# Side-chain replacements in a minibinder against a pentapeptide repeat protein

A phenylalanine at the very end of the target chain marks one edge of the binding site, which stretches across arginine-bearing loops to an N-terminal helix. The target is a pentapeptide repeat family protein from Cyanophyceae, and the binder is a 70-residue miniprotein that meets it with two helices and an N-terminal loop. All structures and outcomes here are model predictions, untested by experiment.

Target sequence: MTQTIAQCALQGASELLSRYQRGERHFPQSCLEYAFLRGADLRGANLEGSDLHGANLRYANLRGSNLAKADLRCADLRYADLEGACLEGANLRGSLYNHSTCFPVGFDPVTAGMQPFEF

Starting binder sequence: QNPYYEGLTKKELLSLLKAILITVKEFLKYAILHAEESGSGYSEDDKKAIEEYKRDIAVIEARIAEVEAQ

Each round makes replacements in the best design so far and is judged against it. Replacements are carried forward only where stated.

## The two helices and the target's F36 and R38

Round 1 combines K48D and A49P in helix 2, and predicted affinity falls. Binder K48 originally lies against target R38 despite their like charges, and A49 rests on target F36. Neither new residue keeps a stable contact. Proline may distort the helix and cancel any benefit of an acid near the arginine, but the two effects are not separated.

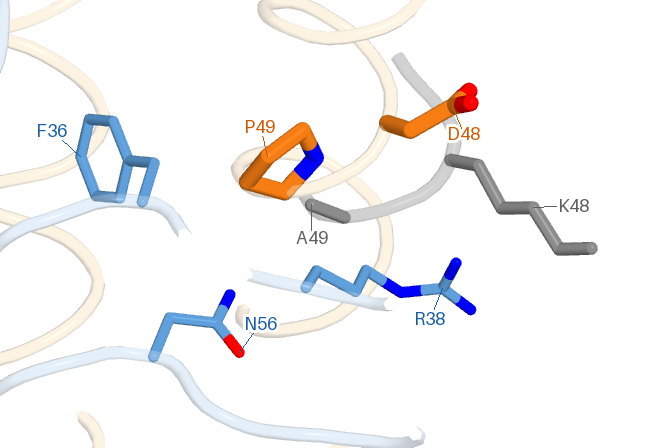
A49P and K48D are shown with old side chains in gray, new ones in orange, and target F36, R38 and N56 in blue. Throughout, dashed lines are the polar contacts of just the one model drawn; the discussion ignores those that don't recur across predictions.

In round 2, Y30V in helix 1 and E52W in helix 2 give a variant that scores far below the start. Binder Y30 had covered target T2, A6 and Y34, while E52 formed a salt bridge with target R38. The variant cannot be placed reliably on the target, plausibly because it gives up an aromatic contact and a charge pair together.

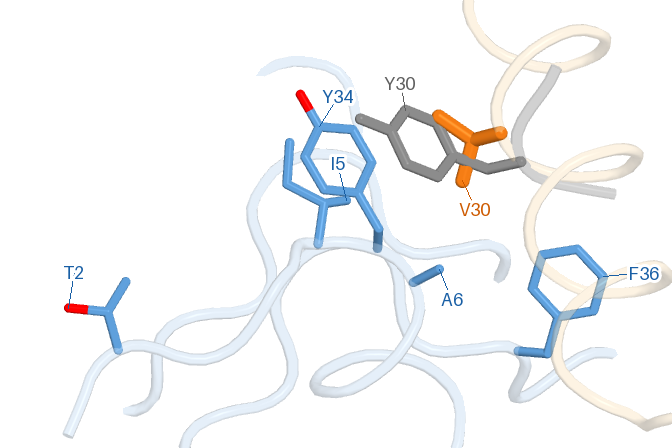
Y30V is shown with target T2, I5, A6, Y34 and F36.

Round 3 pairs L16F in helix 1 with A49V, and the predicted effect is negative. F16 reaches target Q115 and P116, where leucine only grazed Q115, and V49 stays on target F36. Elsewhere, binder K29 and Y30 lose target T2. The added bulk may shift how the helices sit.

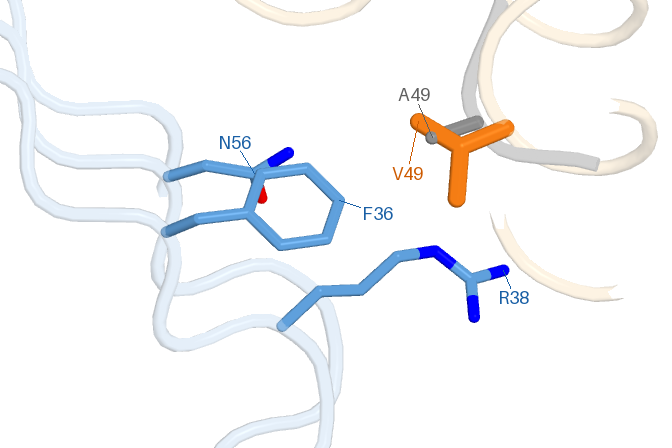
A49V appears beside target F36, R38 and N56.

## The binder's N-terminal loop

With Y4H and L33T, the round 4 variant is inferior by the score. H4 keeps the tyrosine's packing against target Y97, P116 and E118 and adds hydrogen bonds to Y97 and E118. In helix 1, T33 largely gives up the leucine's contact with target A6. That hydrophobic loss may outweigh the new bonds, although neither replacement is tested alone.

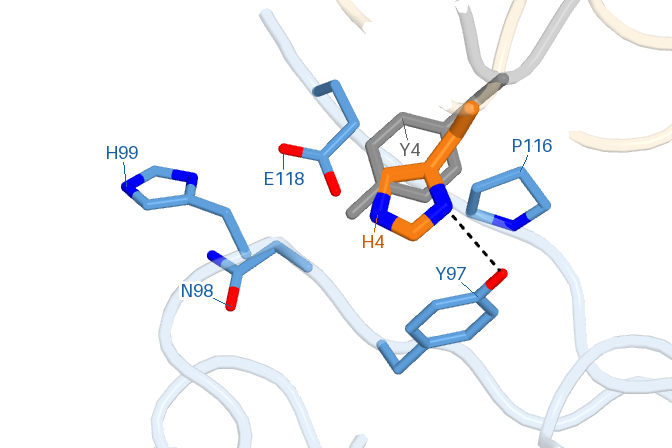
Y4H is shown with target Y97, N98, H99, P116 and E118.

Round 5 tries Y4K alone, and predicted affinity is essentially unchanged. Lysine loses target Y97 but still lies along P116 and E118, which suggests that this loop position does not require a ring. The starting sequence remains the best design so far.

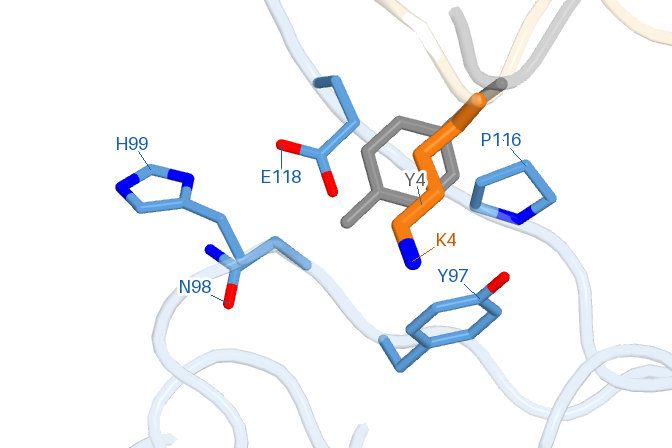
Y4K appears among target Y97, N98, H99, P116 and E118.

## The middle of helix 1 and the target's tail

Round 6 introduces E26T in helix 1 and R63E in helix 2, and predicted affinity rises. T26 brushes target Y34, where glutamate had no lasting contact, and E63 lies against target F119 as arginine did. Binder D45 gains target F36, and K48 no longer holds its charge close to target R38. These indirect changes may contribute, but the contacts single out neither replacement. Both are carried forward.

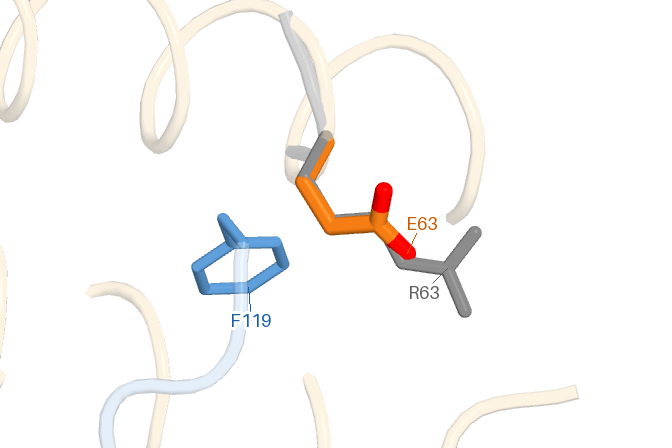
R63E is shown next to target F119.

Y30Q and H34S follow in round 7, with a strongly negative predicted effect. Binder Y30 and H34 sit a turn apart on helix 1, against target Y34 and F36 respectively. With glutamine and serine there, no dependable binding arrangement emerges, suggesting that this aromatic patch needs more cover than these polar side chains provide.

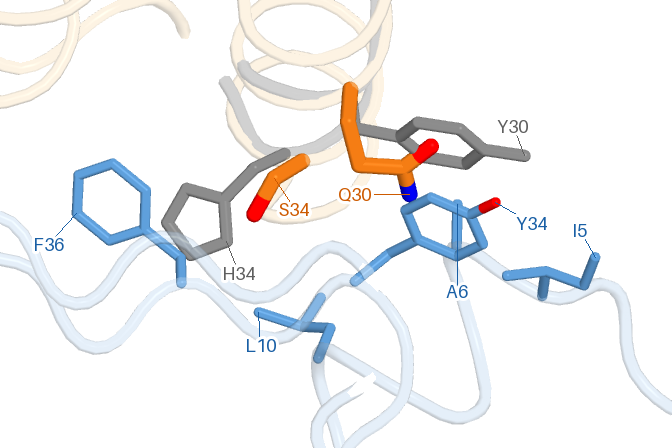
Y30Q and H34S are overlaid on the earlier design's pose, with target I5, A6, L10, Y34 and F36.

The round 8 variant, carrying Y5F and E63K, scores below the best design so far. The binder's loop residue Y5 hydrogen-bonds to the backbone of target P116 and lies against P116 and F119. Phenylalanine, lacking the hydroxyl, retains only target F119, which K63 also continues to touch. The missing hydrogen bond is a plausible cause, though the charge reversal may contribute.

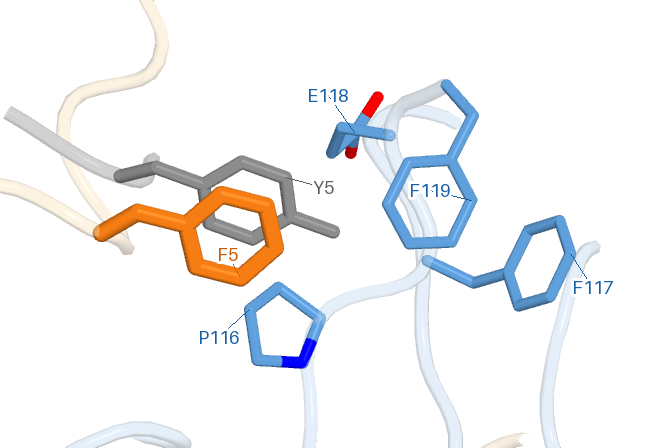
Y5F is shown with target P116, F117, E118 and F119.

## The central loops and their flanks

Round 9 makes F27H and E63R, and the result is superior by the score. In helix 1, H27 keeps the phenylalanine's contacts with target G54, A75 and D76, gives up L96, and forms a hydrogen bond to the C74 backbone. A polar ring appears to suit this exposed stretch of backbone. Binder R63 restores the starting residue against target F119 and may share the credit. Both replacements are kept, alongside T26.

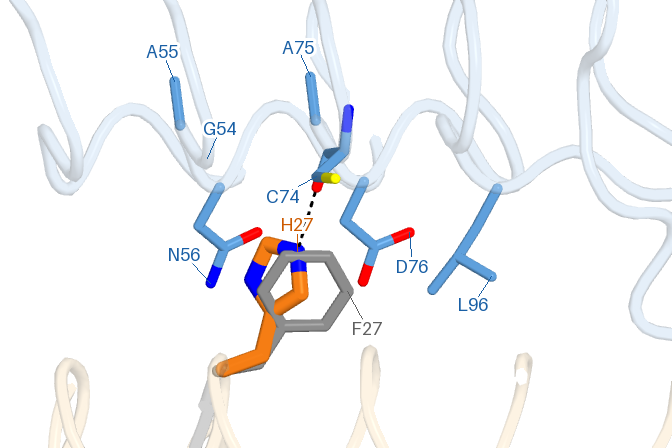
F27H appears with target G54, A55, N56, C74, A75, D76 and L96.

In round 10, H27E and D56E make predicted affinity fall sharply. Binder D56, in helix 2, had formed salt bridges with target R58 and R78, and the variant has no trustworthy docked position. Glutamate at binder position 27 may be repelled by target D76, while the longer acid at 56 may fit the arginines poorly.

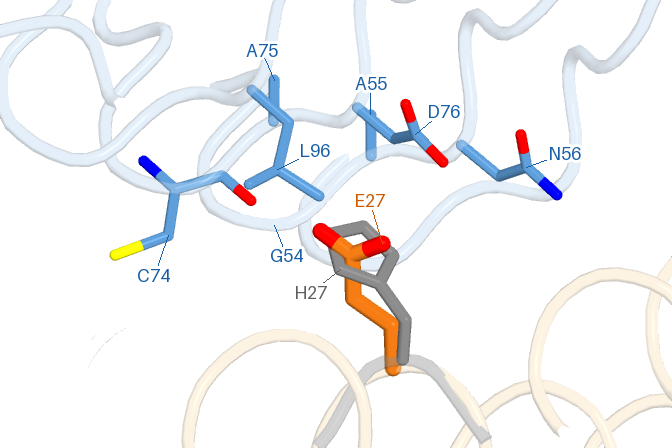
H27E is overlaid on the earlier design's pose, with target G54, A55, N56, C74, A75, D76 and L96.

Round 11 combines Y5F with Y30Q, and the predicted effect is negative. F5 loses the tyrosine's hydrogen bonds to the backbone of target P116 and E118, whereas Q30 still meets target Y34. Glutamine at 30 is thus compatible with a defined complex here. That hints at a role for H34S in round 7, although the surrounding sequence differs.

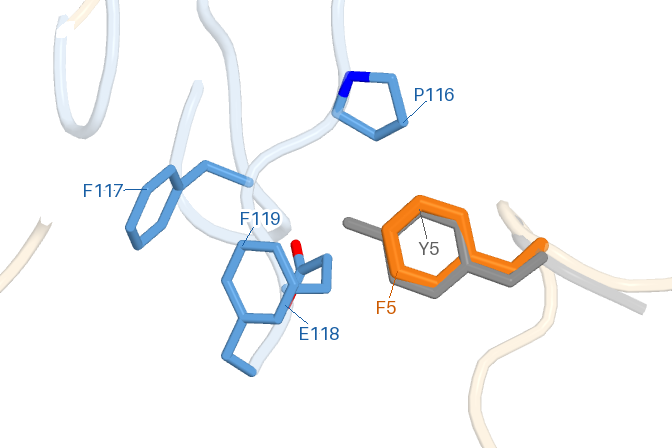
Y5F is drawn beside target P116, F117, E118 and F119.

Y4E and A49L, in round 12, score far below the best design so far. E4 loses target Y97 and brings a negative charge close to E118, a likely repulsion that the tolerated lysine avoids. L49 remains on target F36, but its helix 2 neighbors D45, K48 and E52 lose their packing with target F36, R38 and R58 respectively. The larger side chain may be wedging that helix away.

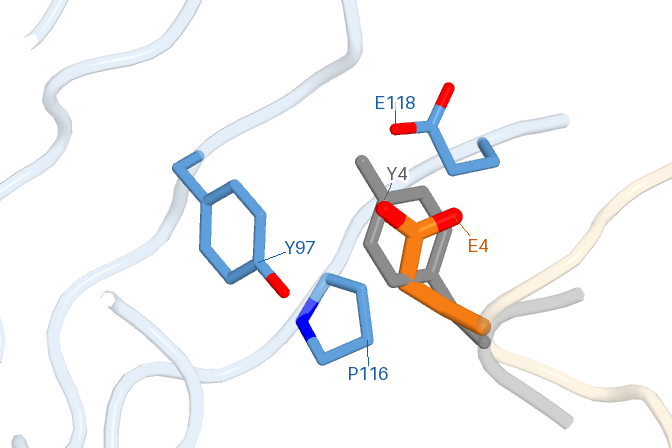
Y4E is shown with target Y97, P116 and E118.

Round 13 tests H27I alone, and predicted affinity falls steeply. Isoleucine only skims target G54, C74, D76 and L96, and its side chain cannot hydrogen-bond to the C74 backbone. This single replacement isolates the importance of binder position 27. Since phenylalanine also made close contacts there, a flat ring probably fits the surface better than a branched aliphatic group.

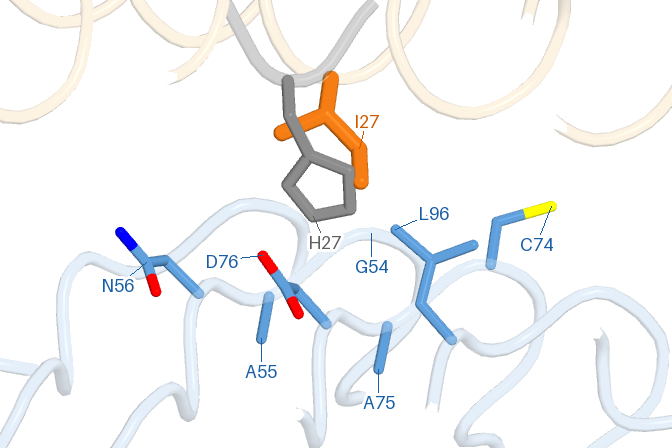
H27I appears with target G54, A55, N56, C74, A75, D76 and L96.

## Around the target's Q115 to F119

Round 14 brings Y5L and I60L, and the variant is inferior by the score. L5 has no persistent partner on the target, and L60 in helix 2 keeps target F117 but loses F119. Binder L17 and R63 also part from F119, so the whole cluster around the target's terminal ring appears to loosen.

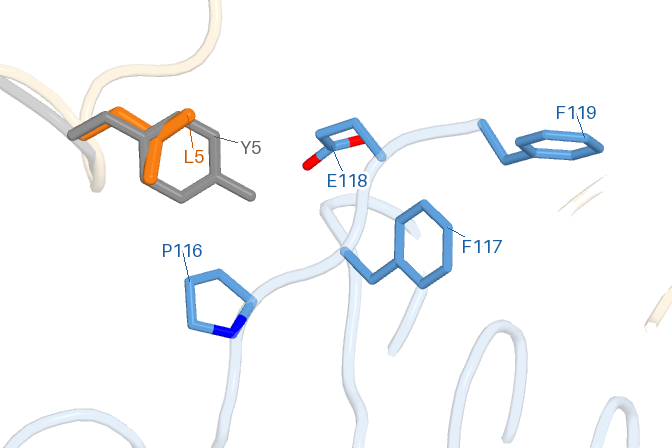
Y5L is shown with target P116, F117, E118 and F119.

The sole replacement in round 15 is L16A, which scores above the best design so far. Leucine had no stable target contact at this stage, and alanine only brushes target Q115. Elsewhere, binder I20 gains target F119 and L33 regains target A6, while Y4 loses target Y97 and T23 its hydrogen bond to target Q115. The smaller residue may let helix 1 settle better, consistent with the setback when L16F was included. A16 is carried forward.

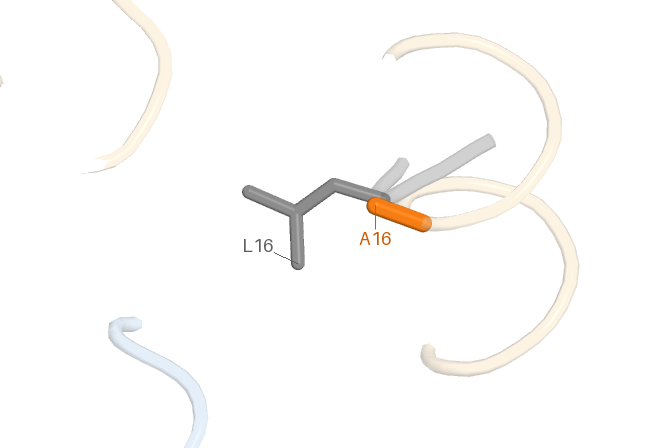
L16A is shown with no target residue near enough to draw.

Round 16 joins Y5F to H27G, and predicted affinity falls. F5 again lacks the bond to the target P116 backbone, and glycine leaves the histidine's contacts unfilled. Binder Y53 also loses its hydrogen bond to target N56. A new salt bridge between binder D45 and target R38 apparently does not compensate.

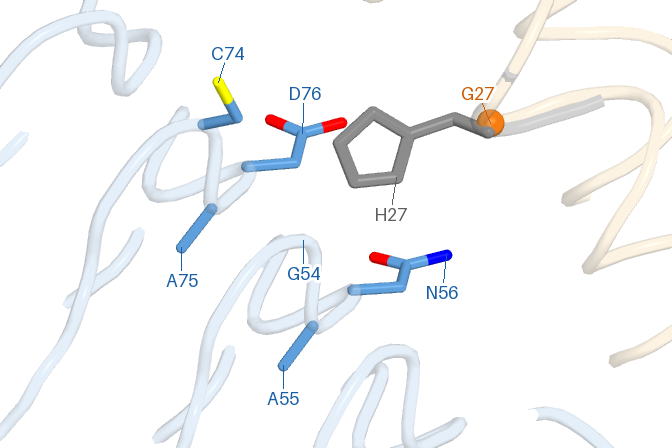
H27G appears with target G54, A55, N56, C74, A75 and D76.

## The target's N-terminal helix

For H34M and E37S in round 17, the predicted effect is negative. Binder H34 spans target L10 and F36, whereas methionine lies against A6, A9 and L10 and leaves F36. Further along helix 1, S37 makes only glancing contact where glutamate rested on target L10. Losing the ring against F36 may be the cost, in keeping with round 7, but it is not isolated.

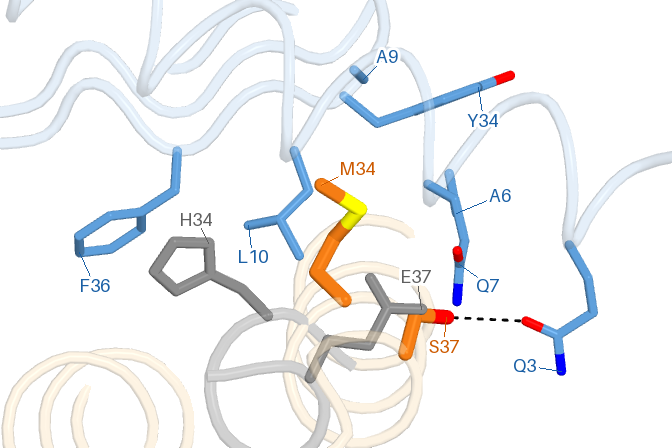
H34M and E37S are shown with target Q3, A6, Q7, A9, L10, Y34 and F36.

Round 18 uses Y5Q and E37V, and the variant scores below the best design so far. Q5 holds neither target P116 nor F119, while V37 trades target L10 for Q7. Glutamine can donate hydrogen bonds, so polarity alone seems insufficient at binder position 5.

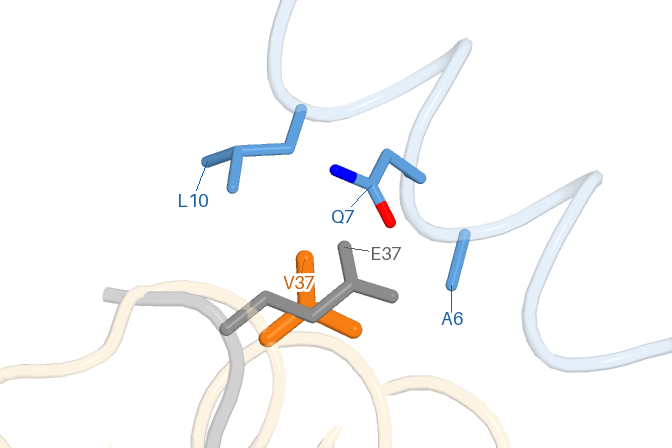
E37V appears beside target A6, Q7 and L10.

In round 19, E37A and V59I have a neutral predicted effect. A37 retains only slight contact with target Q7 and L10, and I59 in helix 2 meets target F119 more fully than valine did. Either both changes matter little or they offset each other. Neither is adopted.

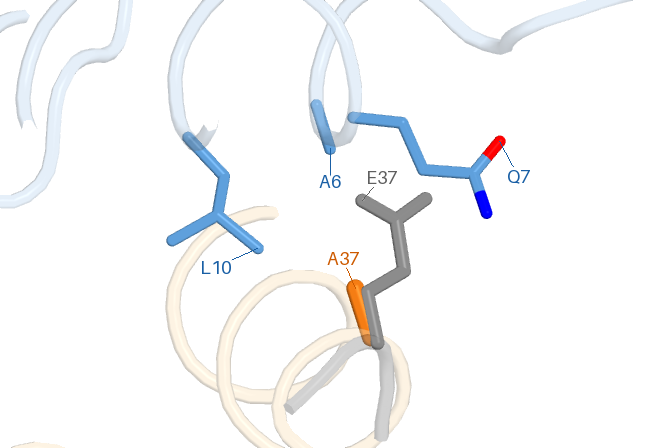
E37A is shown with target A6, Q7 and L10.

## The interface as a whole

The best design overall comes from round 15. It differs from the start by L16A, E26T and F27H, scores far above it, and has a confidently predicted interface.

Final binder sequence: QNPYYEGLTKKELLSALKAILITVKTHLKYAILHAEESGSGYSEDDKKAIEEYKRDIAVIEARIAEVEAQ

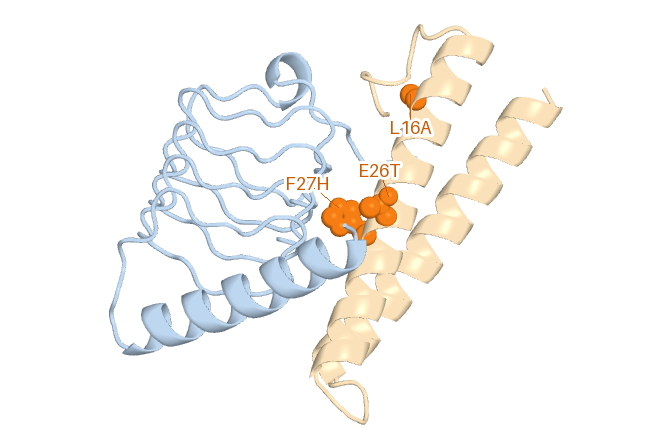
The whole final complex shows the target in pale blue, the binder in pale orange, and side chains that differ from the start as orange spheres.

At the center of the site, the predictions favor histidine at binder position 27, a flat ring that lies on target G54, A75 and D76 and bonds to the C74 backbone. At the target's tail they favor tyrosine at binder position 5, which supplies both a ring and a hydroxyl, with binder L17, I20 and I60 providing hydrophobic cover for target F117 and F119. Alanine is preferred to leucine at binder position 16.

The favored design also keeps the rings of Y30 and H34 against target Y34 and F36, and a small A49 on target F36. Its acids E52 and D56 pair with target R38, R58 and R78, and its Y53, never replaced, hydrogen-bonds to target N56 and D76. Binder positions 4, 37 and 59 appear to allow some variation.

The predictions weigh most directly against isoleucine at binder position 27. From paired replacements, and so with less certainty, they also disfavor an acid at 4 or 27, glycine at 27, proline or added bulk at 49, loss of the tyrosine at 5 or the rings at 30 and 34, and changes to the acids that face the target's arginines.